Q: A glutamate at the end of a helix stands out beside the hydrophobic patch of this target, an EF-hand domain-containing protein from Streptomycetaceae.

The target sequence is: MADIVETAARKVFDRYDLDGDGLVTAEEYRRVVAELEGSEITLEQAQELIDSLDTNGDRRMSFEEFWAAMNA

The starting antibody Fv is: VH: QVQLVQSGAEVKKPGASVKVSCKAFGYKPTDAKIHWVRQAPGQGLEWVGWINPKSGETNYAQKFQGRVTMTRDTSISTAYMELSRLRSDDTAVYYCARLFLDFYFRFIWGQGTMVTVSS VL: DIQMTQSPSSVSASVGDRVTIACRASESVGEFLNWYQQRPGKAPQLLIYATVIFHSGVPSRFSGSGSGTDFTLTINSLQPEDFATYYCQQYYSNPVTFGGGTKLEIK

The two are predicted to dock like this:
């Protein structure tokens, strides 16, 4: 049911999960932004975004946190 | 919510200049580029250029190189586009648009500023 | 740059019709494709992102599909407010680029 939308969201998440460990770090996000948008954002800016979605305090973003933010 | 508000419509004569402003509200400032896009009556979207609001770095479409200047004032969260030596084919609605800094890089658009260039 | 080509450039249809709009990328953009609706005299508004995900408040008669280079926006049972111009936009690589638009007109 929600699997088509969730599958698309997981593919987007996986693009940012560069080492495939299921957790997106601020550095991974920063690198992908540089590739996609051509803008250099600071690690601090990237960390603010990741922290805004991080619910368990480990300063990294799981797919479940990403998915929950989309459904909020 | 996030909102971009542009200055009001302008009527100009050929040879004049116009400066359009774009103020961000409810949007946490980032280094994401602010794009300017125009649309002539009945036509598609035409990219004019971008400005990085933190660094001030700009990039202009070749067609506008030498006639467009993009600036910003970070203290009031406002970007500007100035187009000089106006001609009648510059008549268009001018939009500012900002990438929503997330995982999907969606554009958030201003309401548009009609610029009419007529003798 | 990745070029985005929309077809048809315009289409005439009646209220209640089903309309399909195509968008082709010059190279693969994966699922990184957005759709916008622009009503006459208004700024473009986001409809769909990541090919298939609805922006908040978008009616269920809209749907997106595709992957890679070929994408489709479908509107089932057209309503009067759907007569607008539709744009696709890729954000797979810099610079982000838009299709030329598809104007949907009332027959």

How should I read the comparisons?

A: Every structure and outcome here is a computed prediction, with nothing measured. Each variant is compared with the reference, the best design so far. Numbering runs sequentially along each chain, without an antibody scheme.

Q: What comes of heavy-chain K33L with F105M?

A: The ranking is about level, so the start remains the reference. K33 rests against target E37, and F105 against target Y16, V33, L36 and E37. The variant has no reliable pose to explain the tie.

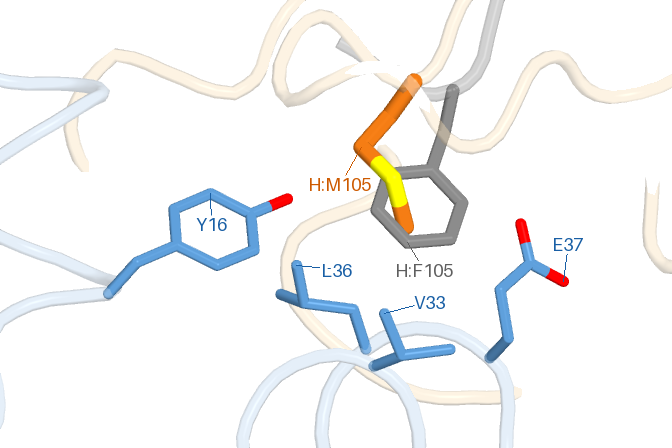
Heavy-chain F105M, old side chain gray and new orange, with target Y16, V33, L36 and E37 in blue. These views use one predicted model apiece and draw its polar contacts as dashes; only those that persist from model to model count as bonds in the text.

Q: And light-chain F32L with Y92F?

A: Predicted binding is essentially unchanged, and neither swap is kept. F32 lies against target R15, with which Y92 makes a backbone hydrogen bond. Where their replacements sit is uncertain.

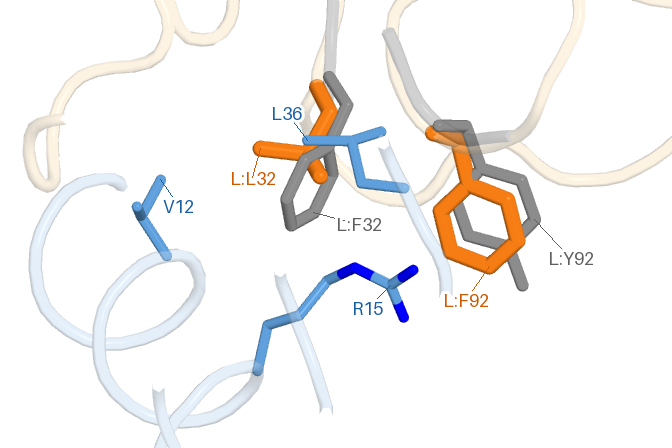
Light-chain F32L and Y92F with target V12, R15 and L36.

Q: What about heavy-chain F105L with light-chain Y91F?

A: This ranks about the same, and the reference stays. Leucine keeps only target L36 among F105's partners, light-chain position 91 still grazes that residue, and light-chain I53 loses target A8. A smaller hydrophobic residue seems tolerable at 105, at least in this pairing.

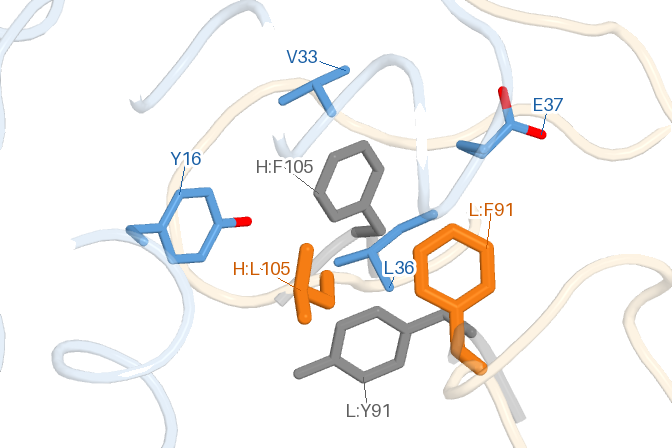
Heavy-chain F105L and light-chain Y91F with target Y16, V33, L36 and E37.

Q: How do heavy-chain D31G and D102F fare?

A: They are predicted to impair binding. D31 skims the target loop around E40, while D102 makes a backbone hydrogen bond with target Y29. The new pose is unreliable, and neither swap can be singled out.

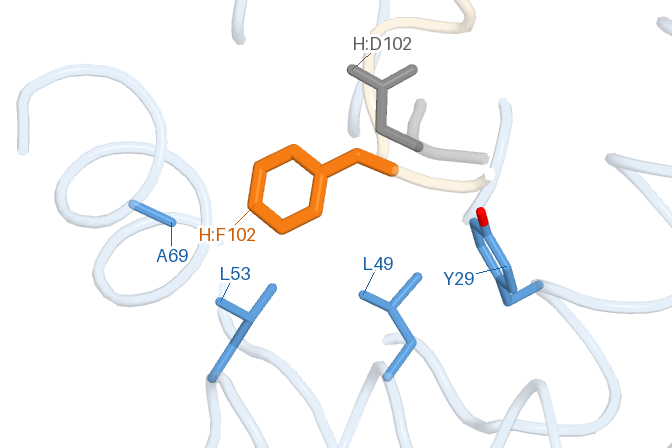
Heavy-chain D102F with target Y29, L49, L53 and A69.

Q: And heavy-chain K28T with D31N?

A: Expected affinity holds level, and neither is adopted. K28's salt bridge to target E48 disappears, while N31 hydrogen-bonds to target Q45 and the E40 backbone. These changes may offset each other.

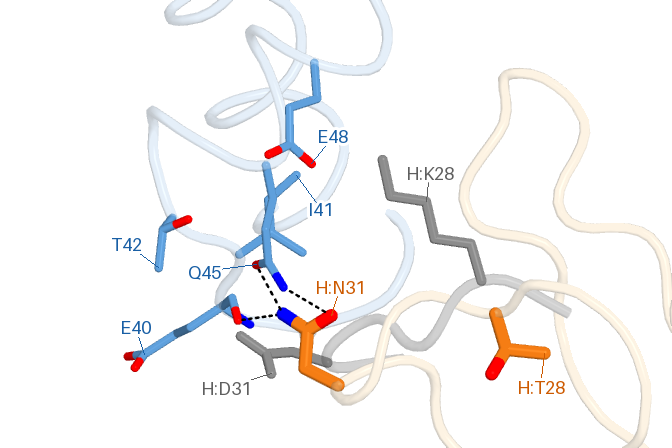
Heavy-chain K28T and D31N with target E40, Q45 and E48.

Q: What does light-chain Y91W do?

A: It brings a predicted gain and joins the reference. The tyrosine in CDR-L3 only brushes target L36, whereas tryptophan settles against target V12. Its larger ring system probably reaches hydrophobic surface that tyrosine leaves uncovered.

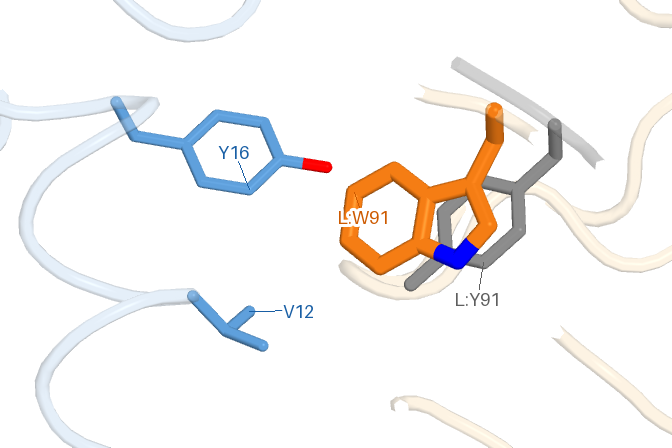
Light-chain Y91W with target V12 and Y16.

Q: And heavy-chain F105Y?

A: That is expected to reduce affinity. Tyrosine hydrogen-bonds to target E37 and the L36 backbone, but gives up packing against target Y16, V32 and V33. Heavy-chain H35 also loses its hydrogen bond to E37. The hydroxyl seems to draw the ring away from its hydrophobic seat.

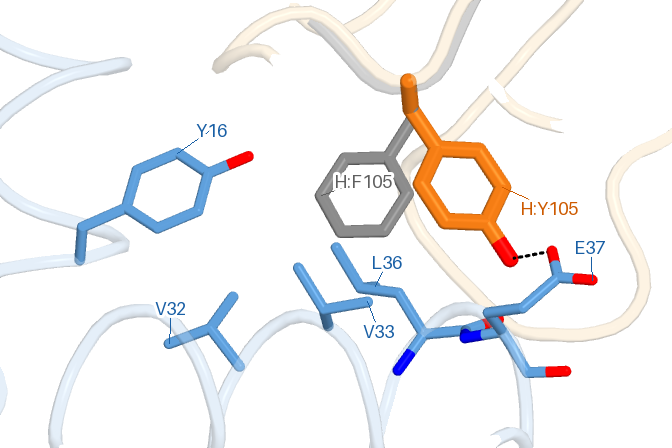
Heavy-chain F105Y with target Y16, V32, V33, L36 and E37.

Q: What follows from heavy-chain T30K with F107Y?

A: The pair is predicted to stabilize the complex, and both carry forward. F107 hardly reaches target E37, but tyrosine leans on it and forms a hydrogen bond, a natural match of hydroxyl and carboxylate. Position 30 still only grazes target Q45, though heavy-chain P29 now packs there. Either swap could contribute.

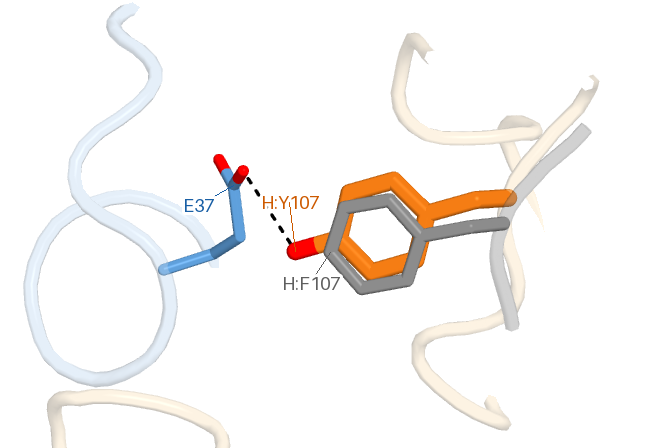
Heavy-chain F107Y with target E37.

Q: How about heavy-chain P29G with light-chain N94F and V96L?

A: This variant ranks better and becomes the reference. F94 adds target E37 to asparagine's contact with L36, and position 96 goes from skimming L36 to resting on E37. Glycine largely gives up proline's contact with target Q45, which now hydrogen-bonds to heavy-chain D31. This comparison cannot divide the credit.

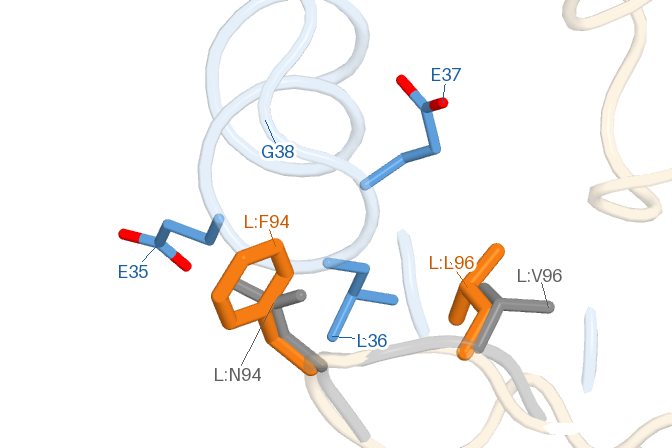
Light-chain N94F and V96L with target E35, L36, E37 and G38.

Q: And heavy-chain D102L and F105M with light-chain F94L?

A: The predicted loss is large. In the reference, D102 has its backbone bond with target Y29, and both phenylalanines cover target L36 and E37. Removing both rings may uncover that helix end, but no dependable pose supports this.

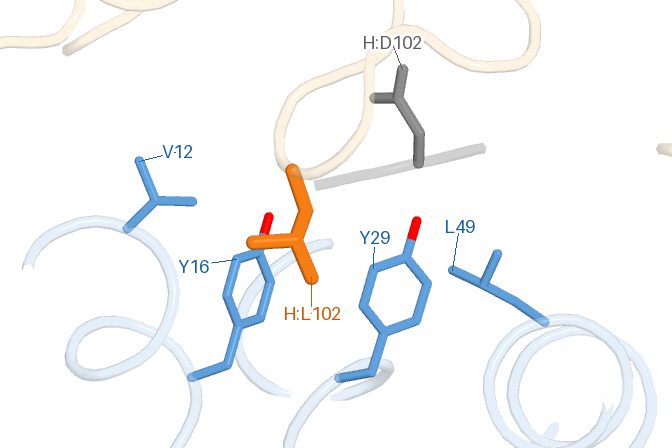
Heavy-chain D102L, overlaid on the reference pose, with target V12, Y16, Y29 and L49.

Q: What of light-chain Y49V with F94Y?

A: Together they rank far worse. Framework residue Y49 has only a glancing contact with target M70, while F94 lies against target L36 and E37. The variant cannot be placed reliably, and those contacts leave the size of the drop unexplained.

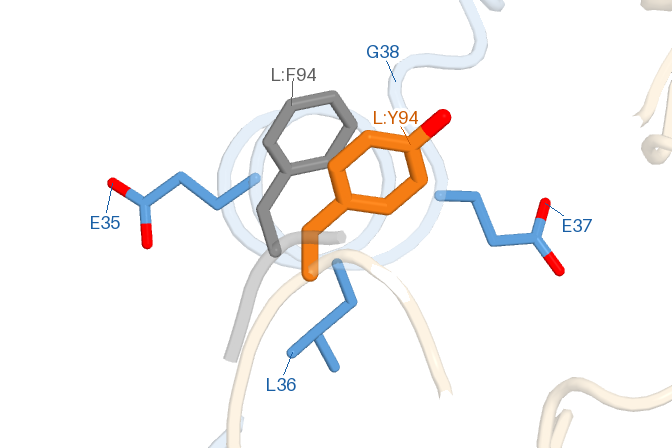
Light-chain F94Y with target E35, L36, E37 and G38.

Q: What happens with the heavy-chain reversal G29P?

A: It is predicted to destabilize the complex. Proline presses against target I41 and Q45, where glycine makes little contact, but heavy-chain D31 loses its hydrogen bond to Q45. Glycine's flexibility may let CDR-H1 position that aspartate, so glycine stays.

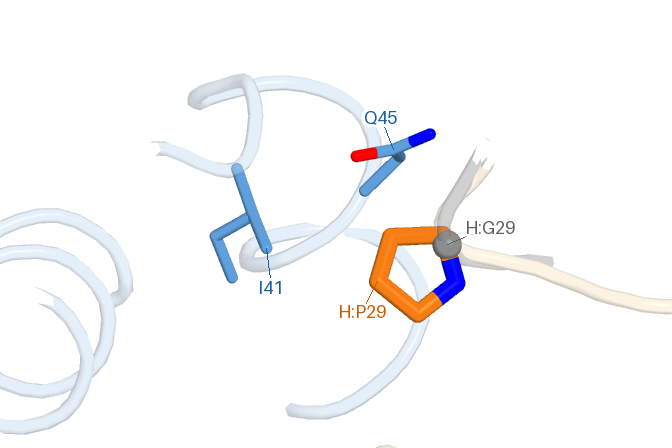
Heavy-chain G29P with target I41 and Q45.

Q: And light-chain I53F with F94N?

A: They are expected to enhance affinity, and both enter the reference. In CDR-L2, F53 keeps isoleucine's contacts with target A8, A9 and M70 and adds V5. N94 retains target L36 but lets go of E37. Elsewhere, heavy-chain Y104 gains target M70 and light-chain V52 loses target I4. Fuller coverage of the nonpolar patch by F53 is a plausible cause, though it is not isolated.

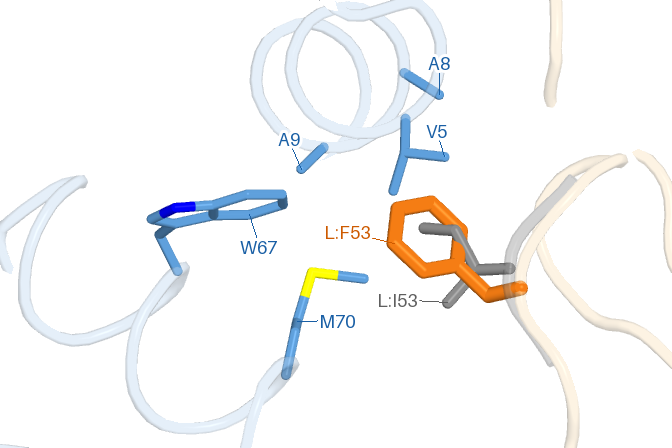
Light-chain I53F with target V5, A8, A9, W67 and M70.

Q: How does heavy-chain D31N with light-chain F53I compare?

A: It is a predicted loss. Asparagine lacks D31's hydrogen bond to target Q45, and isoleucine holds only target M70, although light-chain V52 regains target I4. Either missing interaction could matter.

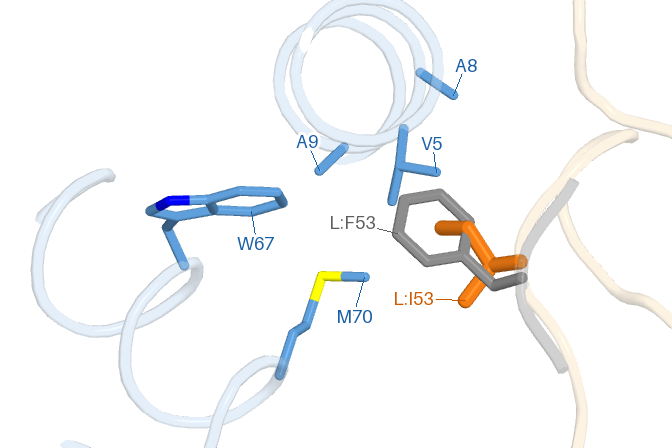
Light-chain F53I with target V5, A8, A9, W67 and M70.

Q: What about heavy-chain N52K, L99H and F103V?

A: These are predicted to impair binding severely. N52 scarcely meets target E40, L99 rests on target E37, and F103 nestles among target Y16, Y29, L49, I50, L53, M61 and F66. Valine probably underfills that pocket, but the pose is uncertain and the other swaps may share the blame.

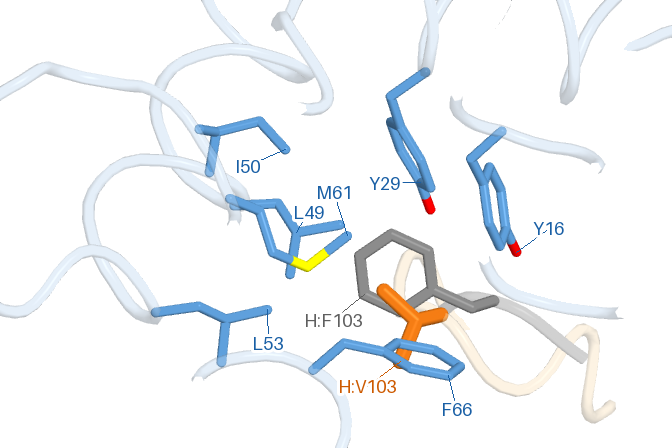
Heavy-chain F103V with target Y16, Y29, L49, I50, L53, M61 and F66.

Q: And heavy-chain F105N?

A: Affinity is expected to fall sharply. Phenylalanine spans target Y16, V32, V33, L36 and E37, while asparagine has no trustworthy placement. A small polar amide is presumably a poor match for this largely hydrophobic surface.

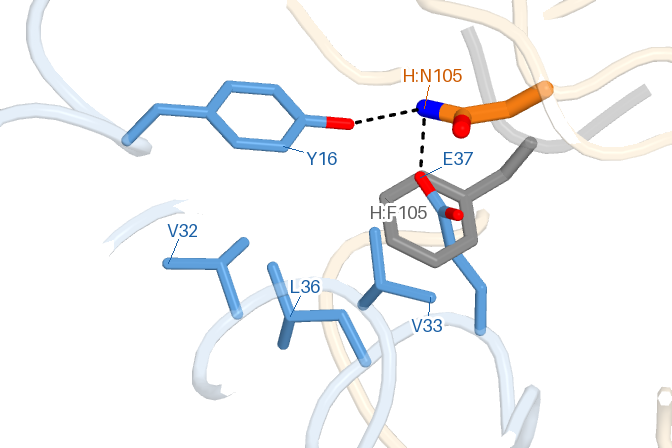
Heavy-chain F105N with target Y16, V32, V33, L36 and E37.

Q: What if heavy-chain K28N accompanies F105N?

A: That also ranks far worse than the reference. N105 hydrogen-bonds to target Y16 in place of the ring's broad packing, and N28 merely skims target Q45, with the salt bridge to E48 gone. The new bond apparently cannot make up the difference.

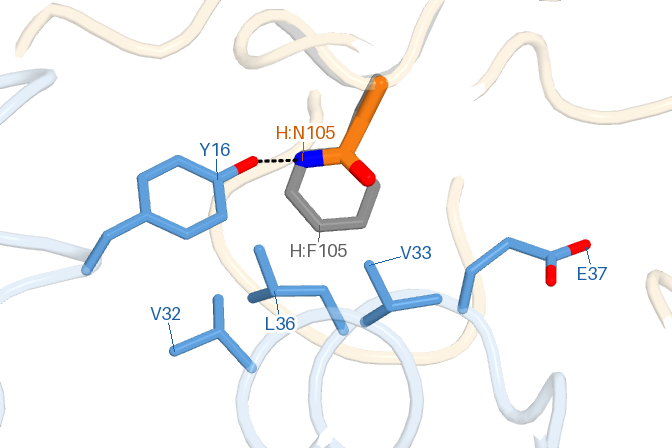
Heavy-chain F105N in the paired variant, with target Y16, V32, V33, L36 and E37.

Q: And heavy-chain K33Q with light-chain F53V?

A: The pair is predicted to impair binding. Glutamine shifts lysine's hydrogen bond from the backbone of target E37 to that of G38, and no longer lies against E37. Valine keeps target M70 but loses V5, A8 and A9, while light-chain V52 picks up target I4. Reduced nonpolar coverage may contribute, but the swaps cannot be separated.

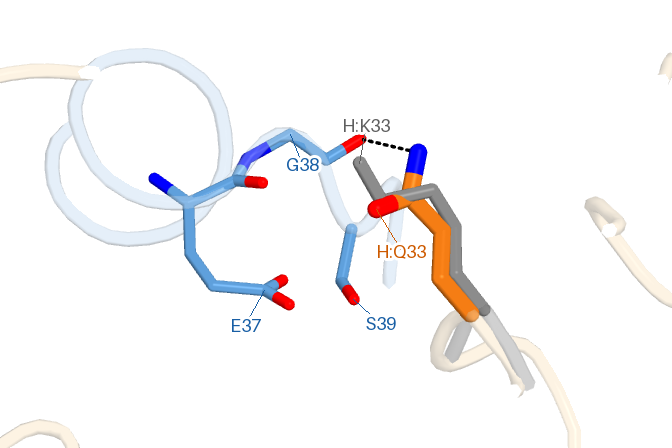
Heavy-chain K33Q with target E37, G38 and S39.

Q: Which design ranks best overall?

A: The one carrying heavy-chain P29G, T30K and F107Y with light-chain I53F, Y91W and V96L. It ranks far better than the start, and its interface is predicted with confidence.

Its sequence is: VH: QVQLVQSGAEVKKPGASVKVSCKAFGYKGKDAKIHWVRQAPGQGLEWVGWINPKSGETNYAQKFQGRVTMTRDTSISTAYMELSRLRSDDTAVYYCARLFLDFYFRYIWGQGTMVTVSS VL: DIQMTQSPSSVSASVGDRVTIACRASESVGEFLNWYQQRPGKAPQLLIYATVFFHSGVPSRFSGSGSGTDFTLTINSLQPEDFATYYCQQWYSNPLTFGGGTKLEIK

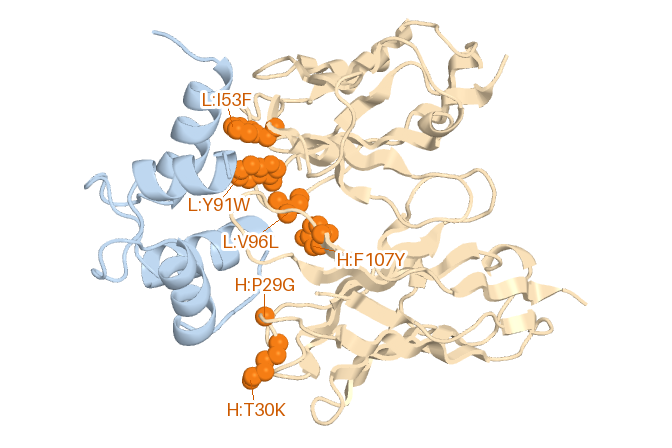
The whole final complex, target pale blue and binder pale orange, with side chains that differ from the start as orange spheres.

Q: What does this target want from a binder?

A: The predictions favor an aromatic core in heavy-chain CDR-H3: F103 in the pocket lined by target Y29, L49 and F66, Y104 against target V12 and M70, and F105 between target Y16 and L36. They also favor large light-chain rings, with W91 on target V12 and, on evidence from paired swaps, F53 across target V5, A8, A9 and M70.

Around target E37, the favored design combines hydrogen bonds from heavy-chain K33, H35 and Y107 with nonpolar contact from heavy-chain L99 and light-chain L96. At the rim, heavy-chain K28 and light-chain E31 pair with the opposite charges of target E48 and K11, and a flexible heavy-chain G29 appears to help nearby D31 reach target Q45.

The clearest things to avoid are a polar group at heavy-chain 105 and proline at heavy-chain 29. Shrinking heavy-chain F103 or light-chain F53 also looks risky. A new hydrogen bond appears a poor trade here when it costs hydrophobic packing.